# Minibinder substitutions against integration host factor subunit beta

A lone cysteine sat midway along the helical face that this minibinder covered, with a histidine and an isoleucine to one side and acidic residues to the other. The target was integration host factor subunit beta from a Verrucomicrobiales bacterium. Every structure and binding effect described here was computed, and nothing was measured.

Target sequence: MFPIEEHHTLTKKGIAQYVSQQEGTERPVSQHDLQVIVHHTLDCISDALAEGRKVELRNFGVFDVVTRKARVGRNPKKPTVTVQIPPKKTVRFRPGKELKSAVSHLGLAE

Starting binder: MSKKLTLKNLRELMKSIMEIQKSNIKNAARKYKKAGGKKGKSKKLKKRLKRYARKYRESRKSFSEILEKYEKQQ

Predicted starting complex, target first:
């Protein structure tokens, strides 16, 4: 299936539009109401991660919170000047087996 | 309603989202209590707990409005 011609980035609106079209019934849940549901789904996941919890989605992957250590970087416009980059919590996504397999079939020569 | 996305399935999804929100509230409340609760100085934890409670109320309102709309059409 080729991507939608104008957009290479999938958005919450795009997810809702896609789901609203997959059911094929005459009066399924509207795209607008699906956007509300998608928003609340992602928002509760975001809050769970903000609490330091893992989010495991079977057949998709695992999100968790890790600490990125402090490091020293450089401004590319002024490479002789160092910048202190403090430690931060960040979210890590580990794709599941099926997702890894799916993306491994993308062309490597490109 | 078709077998694909039913009102029953939609209601179950919404309930699952709200159960996750309740779990987030419980987790935040546990951290707030560990930090001393009212006796502690964790304004950040208290604000976070209040925000999660507000989000739960907003989700409940939004989901109720959506369900009512589709139950009325059935």

The 74-residue binder lay against the target with two helices. Each candidate carried substitutions in the binder and was compared with the reference, the best design up to that point.

## Tyrosine 70 to phenylalanine

Changing tyrosine 70 to phenylalanine left predicted binding about the same. Losing the hydroxyl removed helix 2's hydrogen bonds to the target's Ser30 and Asp33, while the ring kept Val29 and reached Pro28. The added packing may have offset that loss.

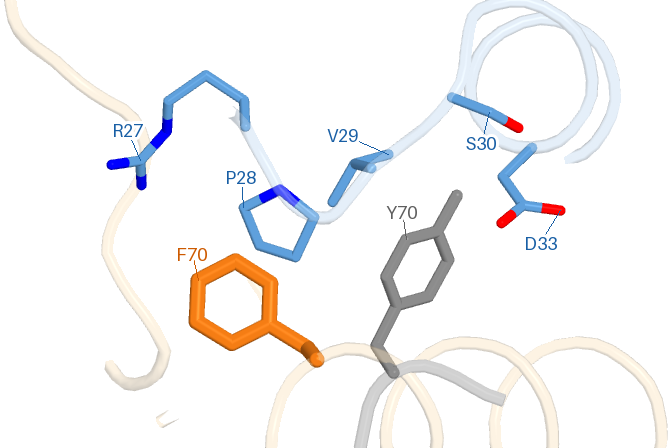
Tyrosine 70 to phenylalanine near the target's Pro28, Val29, Ser30 and Asp33, with the old side chain gray, the new one orange and target residues blue. Each close-up shows one of several predicted models, with close polar atoms joined by dashes; the text counts only contacts that most of the models share.

## Serine 2 to asparagine, serine 59 to alanine

With serine 2 to asparagine and serine 59 to alanine, the candidate ranked better and became the reference. Position 2, in a loop, made no steady target contact either way. Ala59 gave up serine's hydrogen bond to the target's His40 but still packed there, and the binder's Leu13 and Phe63 gained contact with Ile37. Alanine favors helices, which may have helped, though neither substitution was tested alone.

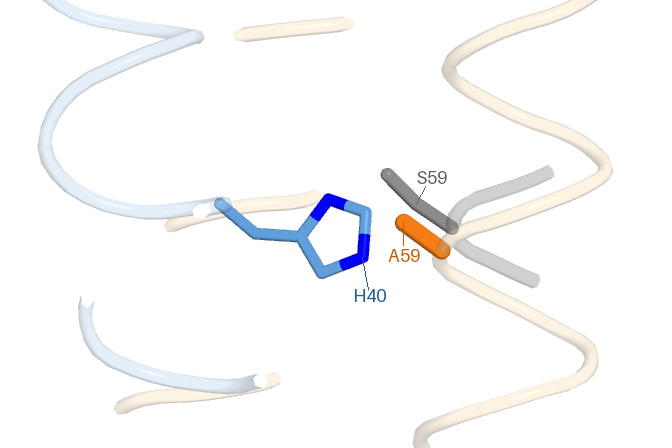
Serine 59 to alanine beside the target's His40.

## Isoleucine 17 to serine, asparagine 24 to tyrosine

The pairing of isoleucine 17 to serine and asparagine 24 to tyrosine was predicted to bind far worse and was discarded. In helix 1, Ile17 had covered the target's His40, Thr41 and Cys44, while Asn24 had hydrogen-bonded to Arg53 and the Cys44 backbone. The candidate could not be placed reliably on the target. Lost nonpolar cover or crowding by the tyrosine ring could have been responsible.

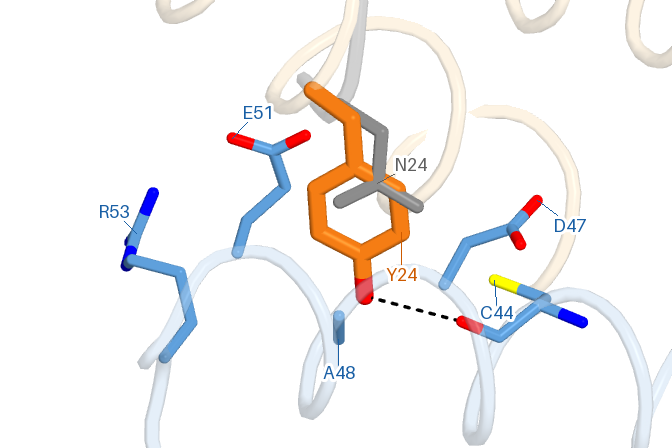
Asparagine 24 to tyrosine, with the target's Cys44, Asp47, Ala48, Glu51 and Arg53.

## Lysine 55 to histidine

Substituting lysine 55 to histidine was predicted to boost binding, and it was carried forward. In helix 2, lysine had formed salt bridges with the target's Asp43 and Asp47. Histidine still packed on Asp43 and hydrogen-bonded to Asp47, although helix 1 shed some contacts. A compact, less flexible hydrogen-bonding group may have suited these acids better than a long charged chain.

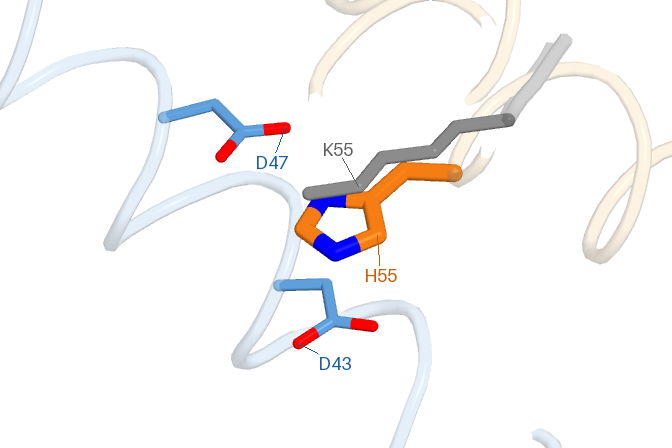
Lysine 55 to histidine beside the target's Asp43 and Asp47.

## Leucine 5 to tryptophan, isoleucine 17 to threonine

Together, leucine 5 to tryptophan and isoleucine 17 to threonine ranked level with the reference. The binder's opening loop lost its backbone hydrogen bond to the target's Glu23, and Thr17 kept Cys44 but not Thr41. New packing by the binder's Leu10 on Leu34 and Gln21 on Cys44 may have compensated.

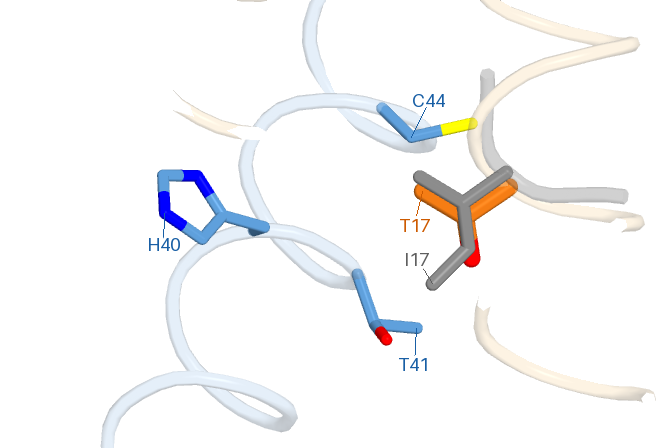
Isoleucine 17 to threonine near the target's His40, Thr41 and Cys44.

## Leucine 5 to isoleucine, tyrosine 52 to alanine

Predicted binding held steady with leucine 5 to isoleucine and tyrosine 52 to alanine. Ile5 kept the backbone bond to the target's Glu23 and added packing. Ala52, in helix 2, lost tyrosine's broad contact with Asp47, Ala50 and Glu51. New hydrogen bonds from the binder's Asn24 and Ser62 may have helped cover the loss.

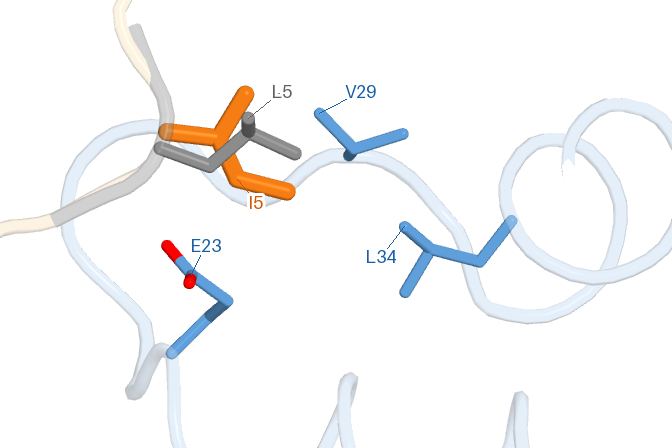
Leucine 5 to isoleucine near the target's Glu23, Val29 and Leu34.

## Arginine 48 to glutamine

Arginine 48 to glutamine made no real difference to the ranking. The neutral side chain gave up a helix 2 salt bridge to the target's Glu51, suggesting that this charge pair was dispensable.

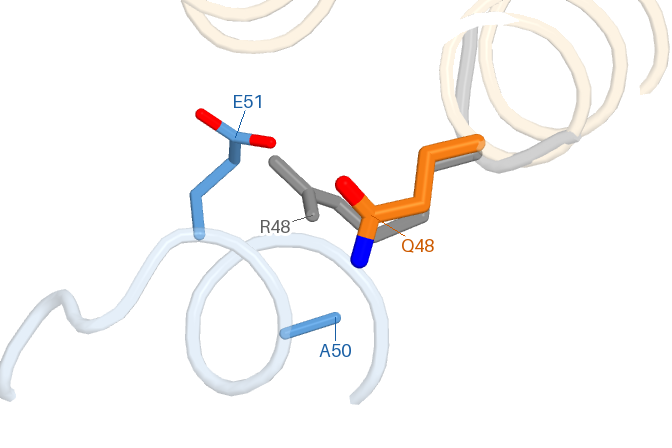
Arginine 48 to glutamine near the target's Ala50 and Glu51.

## Leucine 10 to valine, isoleucine 20 to leucine

A candidate with leucine 10 to valine and isoleucine 20 to leucine was predicted to bind much as before. In helix 1, the shorter Val10 only grazed the target's Ile37, where leucine had packed. Leu20 preserved the nonpolar contact with Cys44.

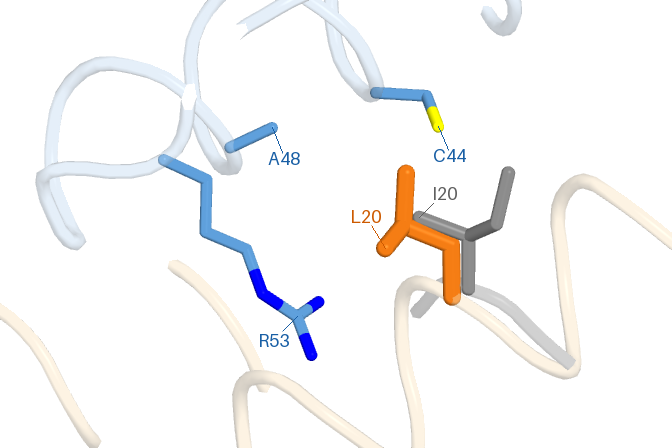
Isoleucine 20 to leucine near the target's Cys44, Ala48 and Arg53.

## Asparagine 24 to threonine, phenylalanine 63 to leucine

The ranking hardly moved for asparagine 24 to threonine with phenylalanine 63 to leucine. Threonine's hydroxyl maintained the hydrogen bond to the target's Arg53. Leu63, in helix 2, packed on Ile37 and His40 as phenylalanine had, so an aromatic ring appeared unnecessary there.

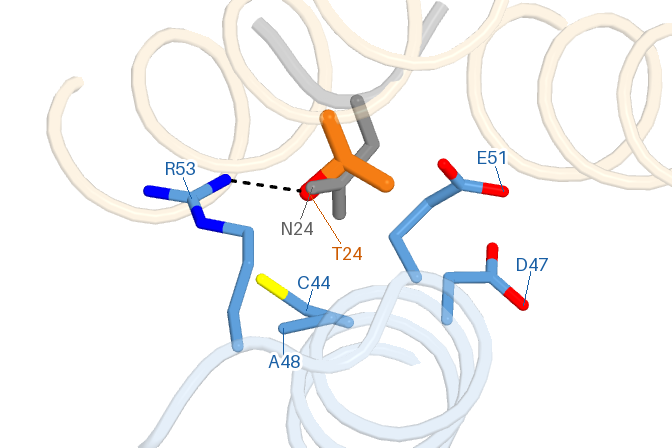
Asparagine 24 to threonine near the target's Asp47, Glu51 and Arg53.

## Leucine 10 to phenylalanine, leucine 13 to methionine

Combining leucine 10 to phenylalanine with leucine 13 to methionine left the design ranked where it was. Phe10 extended beyond the target's Ile37 to Pro28, Val29 and Leu34, and Met13 settled against Ile37. The contacts did not explain why this wider nonpolar coverage brought no gain.

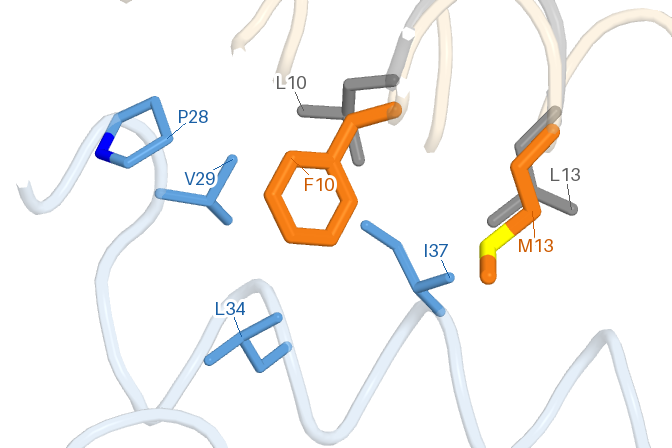
Leucine 10 to phenylalanine and leucine 13 to methionine near the target's Pro28, Val29, Leu34 and Ile37.

## Alanine 28 to isoleucine, tyrosine 52 to leucine

Alanine 28 to isoleucine plus tyrosine 52 to leucine was predicted to diminish binding, and both were dropped. Both new side chains packed on the target's Glu51, but tyrosine's hydrogen bonds vanished, as did the binder's Lys31 salt bridge to Glu51 and Ser23 hydrogen bond to Arg53. Since alanine had been tolerated at position 52 in another pairing, losing tyrosine seemed an incomplete explanation. Nonpolar bulk around the carboxylate may have displaced its polar partners.

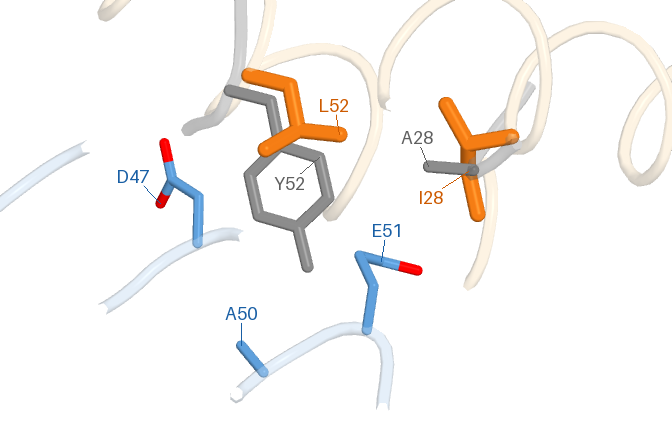
Alanine 28 to isoleucine and tyrosine 52 to leucine near the target's Asp47, Ala50 and Glu51.

## Serine 42 to glycine, glutamine 73 to glutamate

No change in binding was predicted for serine 42 to glycine with glutamine 73 to glutamate. Position 42 lay in a loop with no steady target contact. At the end of helix 2, Gln73 had packed on the target's Arg27, which glutamate merely brushed despite its complementary charge.

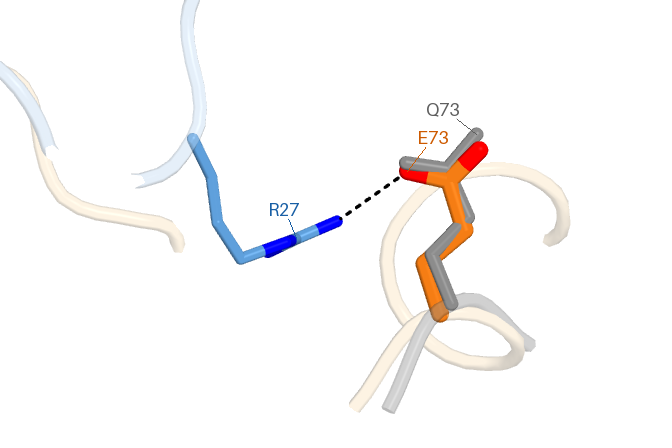
Glutamine 73 to glutamate near the target's Arg27.

## Lysine 44 to isoleucine

On its own, lysine 44 to isoleucine ranked about the same. This helix 2 position had no steady target contact before or after, which probably explained the indifference.

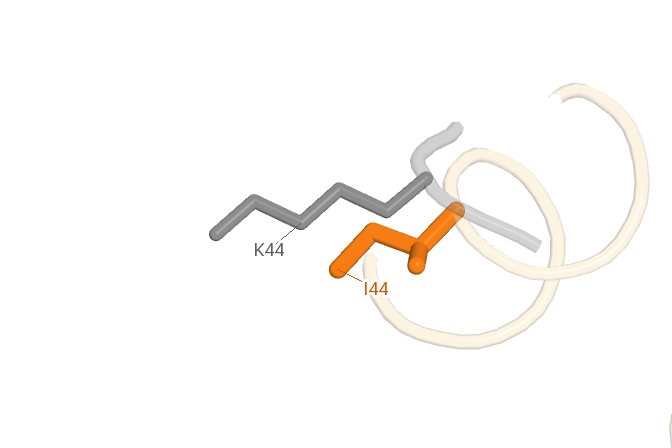
Lysine 44 to isoleucine, with no target residue close enough to draw.

## Isoleucine 17 to glutamine

Isoleucine 17 to glutamine was predicted to bind about as well as the reference. The amide hydrogen-bonded to the target's Thr41 while packing on Cys44 was lost, apparently an even trade. Position 17 could therefore accept a polar side chain.

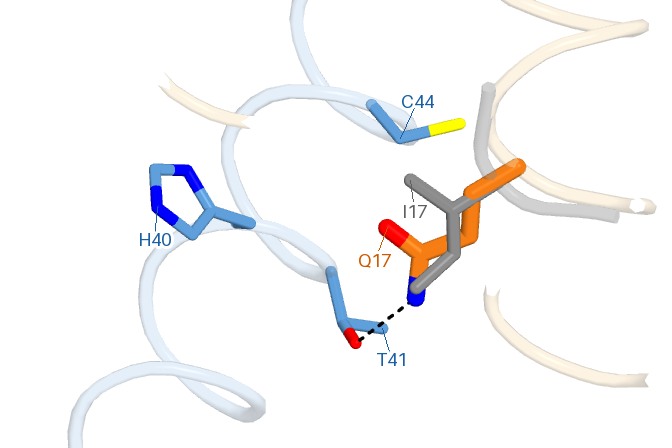
Isoleucine 17 to glutamine near the target's His40, Thr41 and Cys44.

## Leucine 5 to tyrosine

With leucine 5 to tyrosine, the ranking stayed put. Like tryptophan, tyrosine made no steady target contact and forfeited the backbone bond to the target's Glu23, suggesting that this loop contributed little.

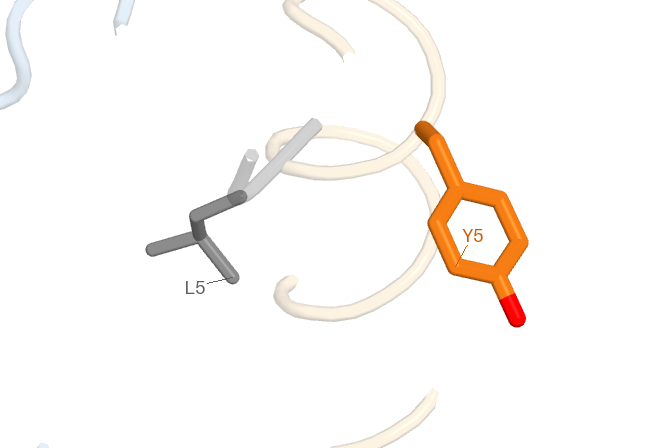
Leucine 5 to tyrosine, with the old binder laid onto the new pose and no target residue close enough to draw.

## Isoleucine 17 to valine, asparagine 24 to glutamate

The candidate bearing isoleucine 17 to valine and asparagine 24 to glutamate was predicted to bind better and became the reference. Val17 packed on the target's His40 as well as Thr41 and Cys44. Glu24 replaced the hydrogen bond to Arg53 with a salt bridge and packed more widely, despite lying near the like-charged Glu51. Either the snug valine or the new charge pair could have driven the gain.

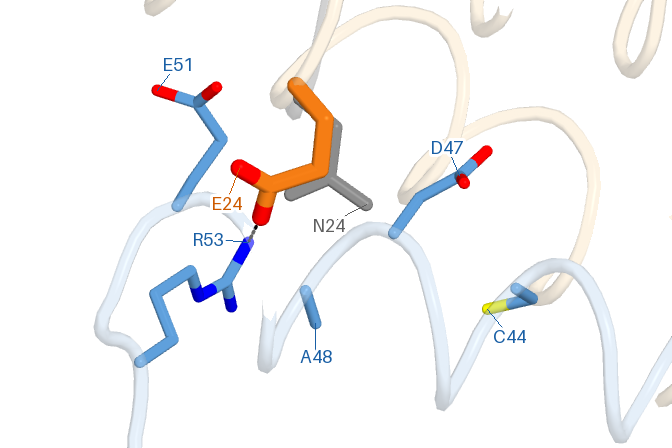
Asparagine 24 to glutamate near the target's Asp47, Ala48, Glu51 and Arg53.

## The resulting design

The best design carried Asn2, Val17, Glu24, His55 and Ala59. It ranked far better than the start, with a confidently predicted interface.

Final binder: MNKKLTLKNLRELMKSVMEIQKSEIKNAARKYKKAGGKKGKSKKLKKRLKRYARHYREARKSFSEILEKYEKQQ

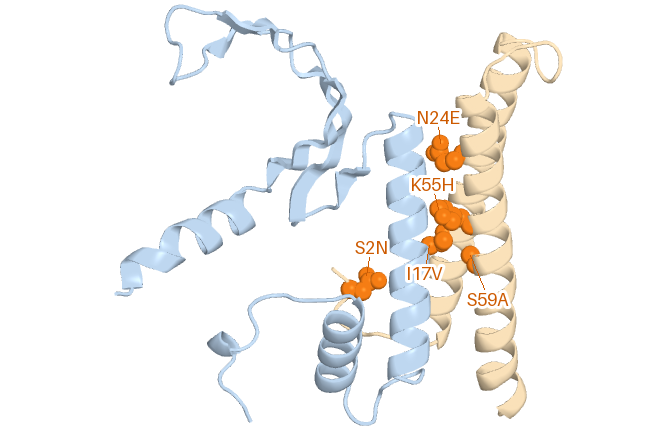
The final complex, with the target pale blue, the binder pale orange and side chains that differ from the start as orange spheres.

## What the target favored

The predictions favored nonpolar cover from the target's Ile37 through His40 to Cys44, supplied by binder positions 10, 14, 17, 20, 59, 63 and 66. Valine at 17 and alanine at 59 each featured in an improved pair, while extra bulk at 10 and 13 added nothing.

Toward the charged end, they favored histidine at binder position 55 against the target's Asp43 and Asp47, the only gain isolated to one substitution. Position 24 suited a polar partner for the target's Arg53, with glutamate in the best design. The binder's Lys31, Arg48 and Tyr52 surrounded Glu51, and at the opposite end its Lys69 and Tyr70 met Asp33, though several of these polar contacts appeared expendable.

The combinations to avoid, according to the predictions, were serine at binder position 17 with tyrosine at 24, and bulky aliphatic residues at both 28 and 52, beside the target's Glu51.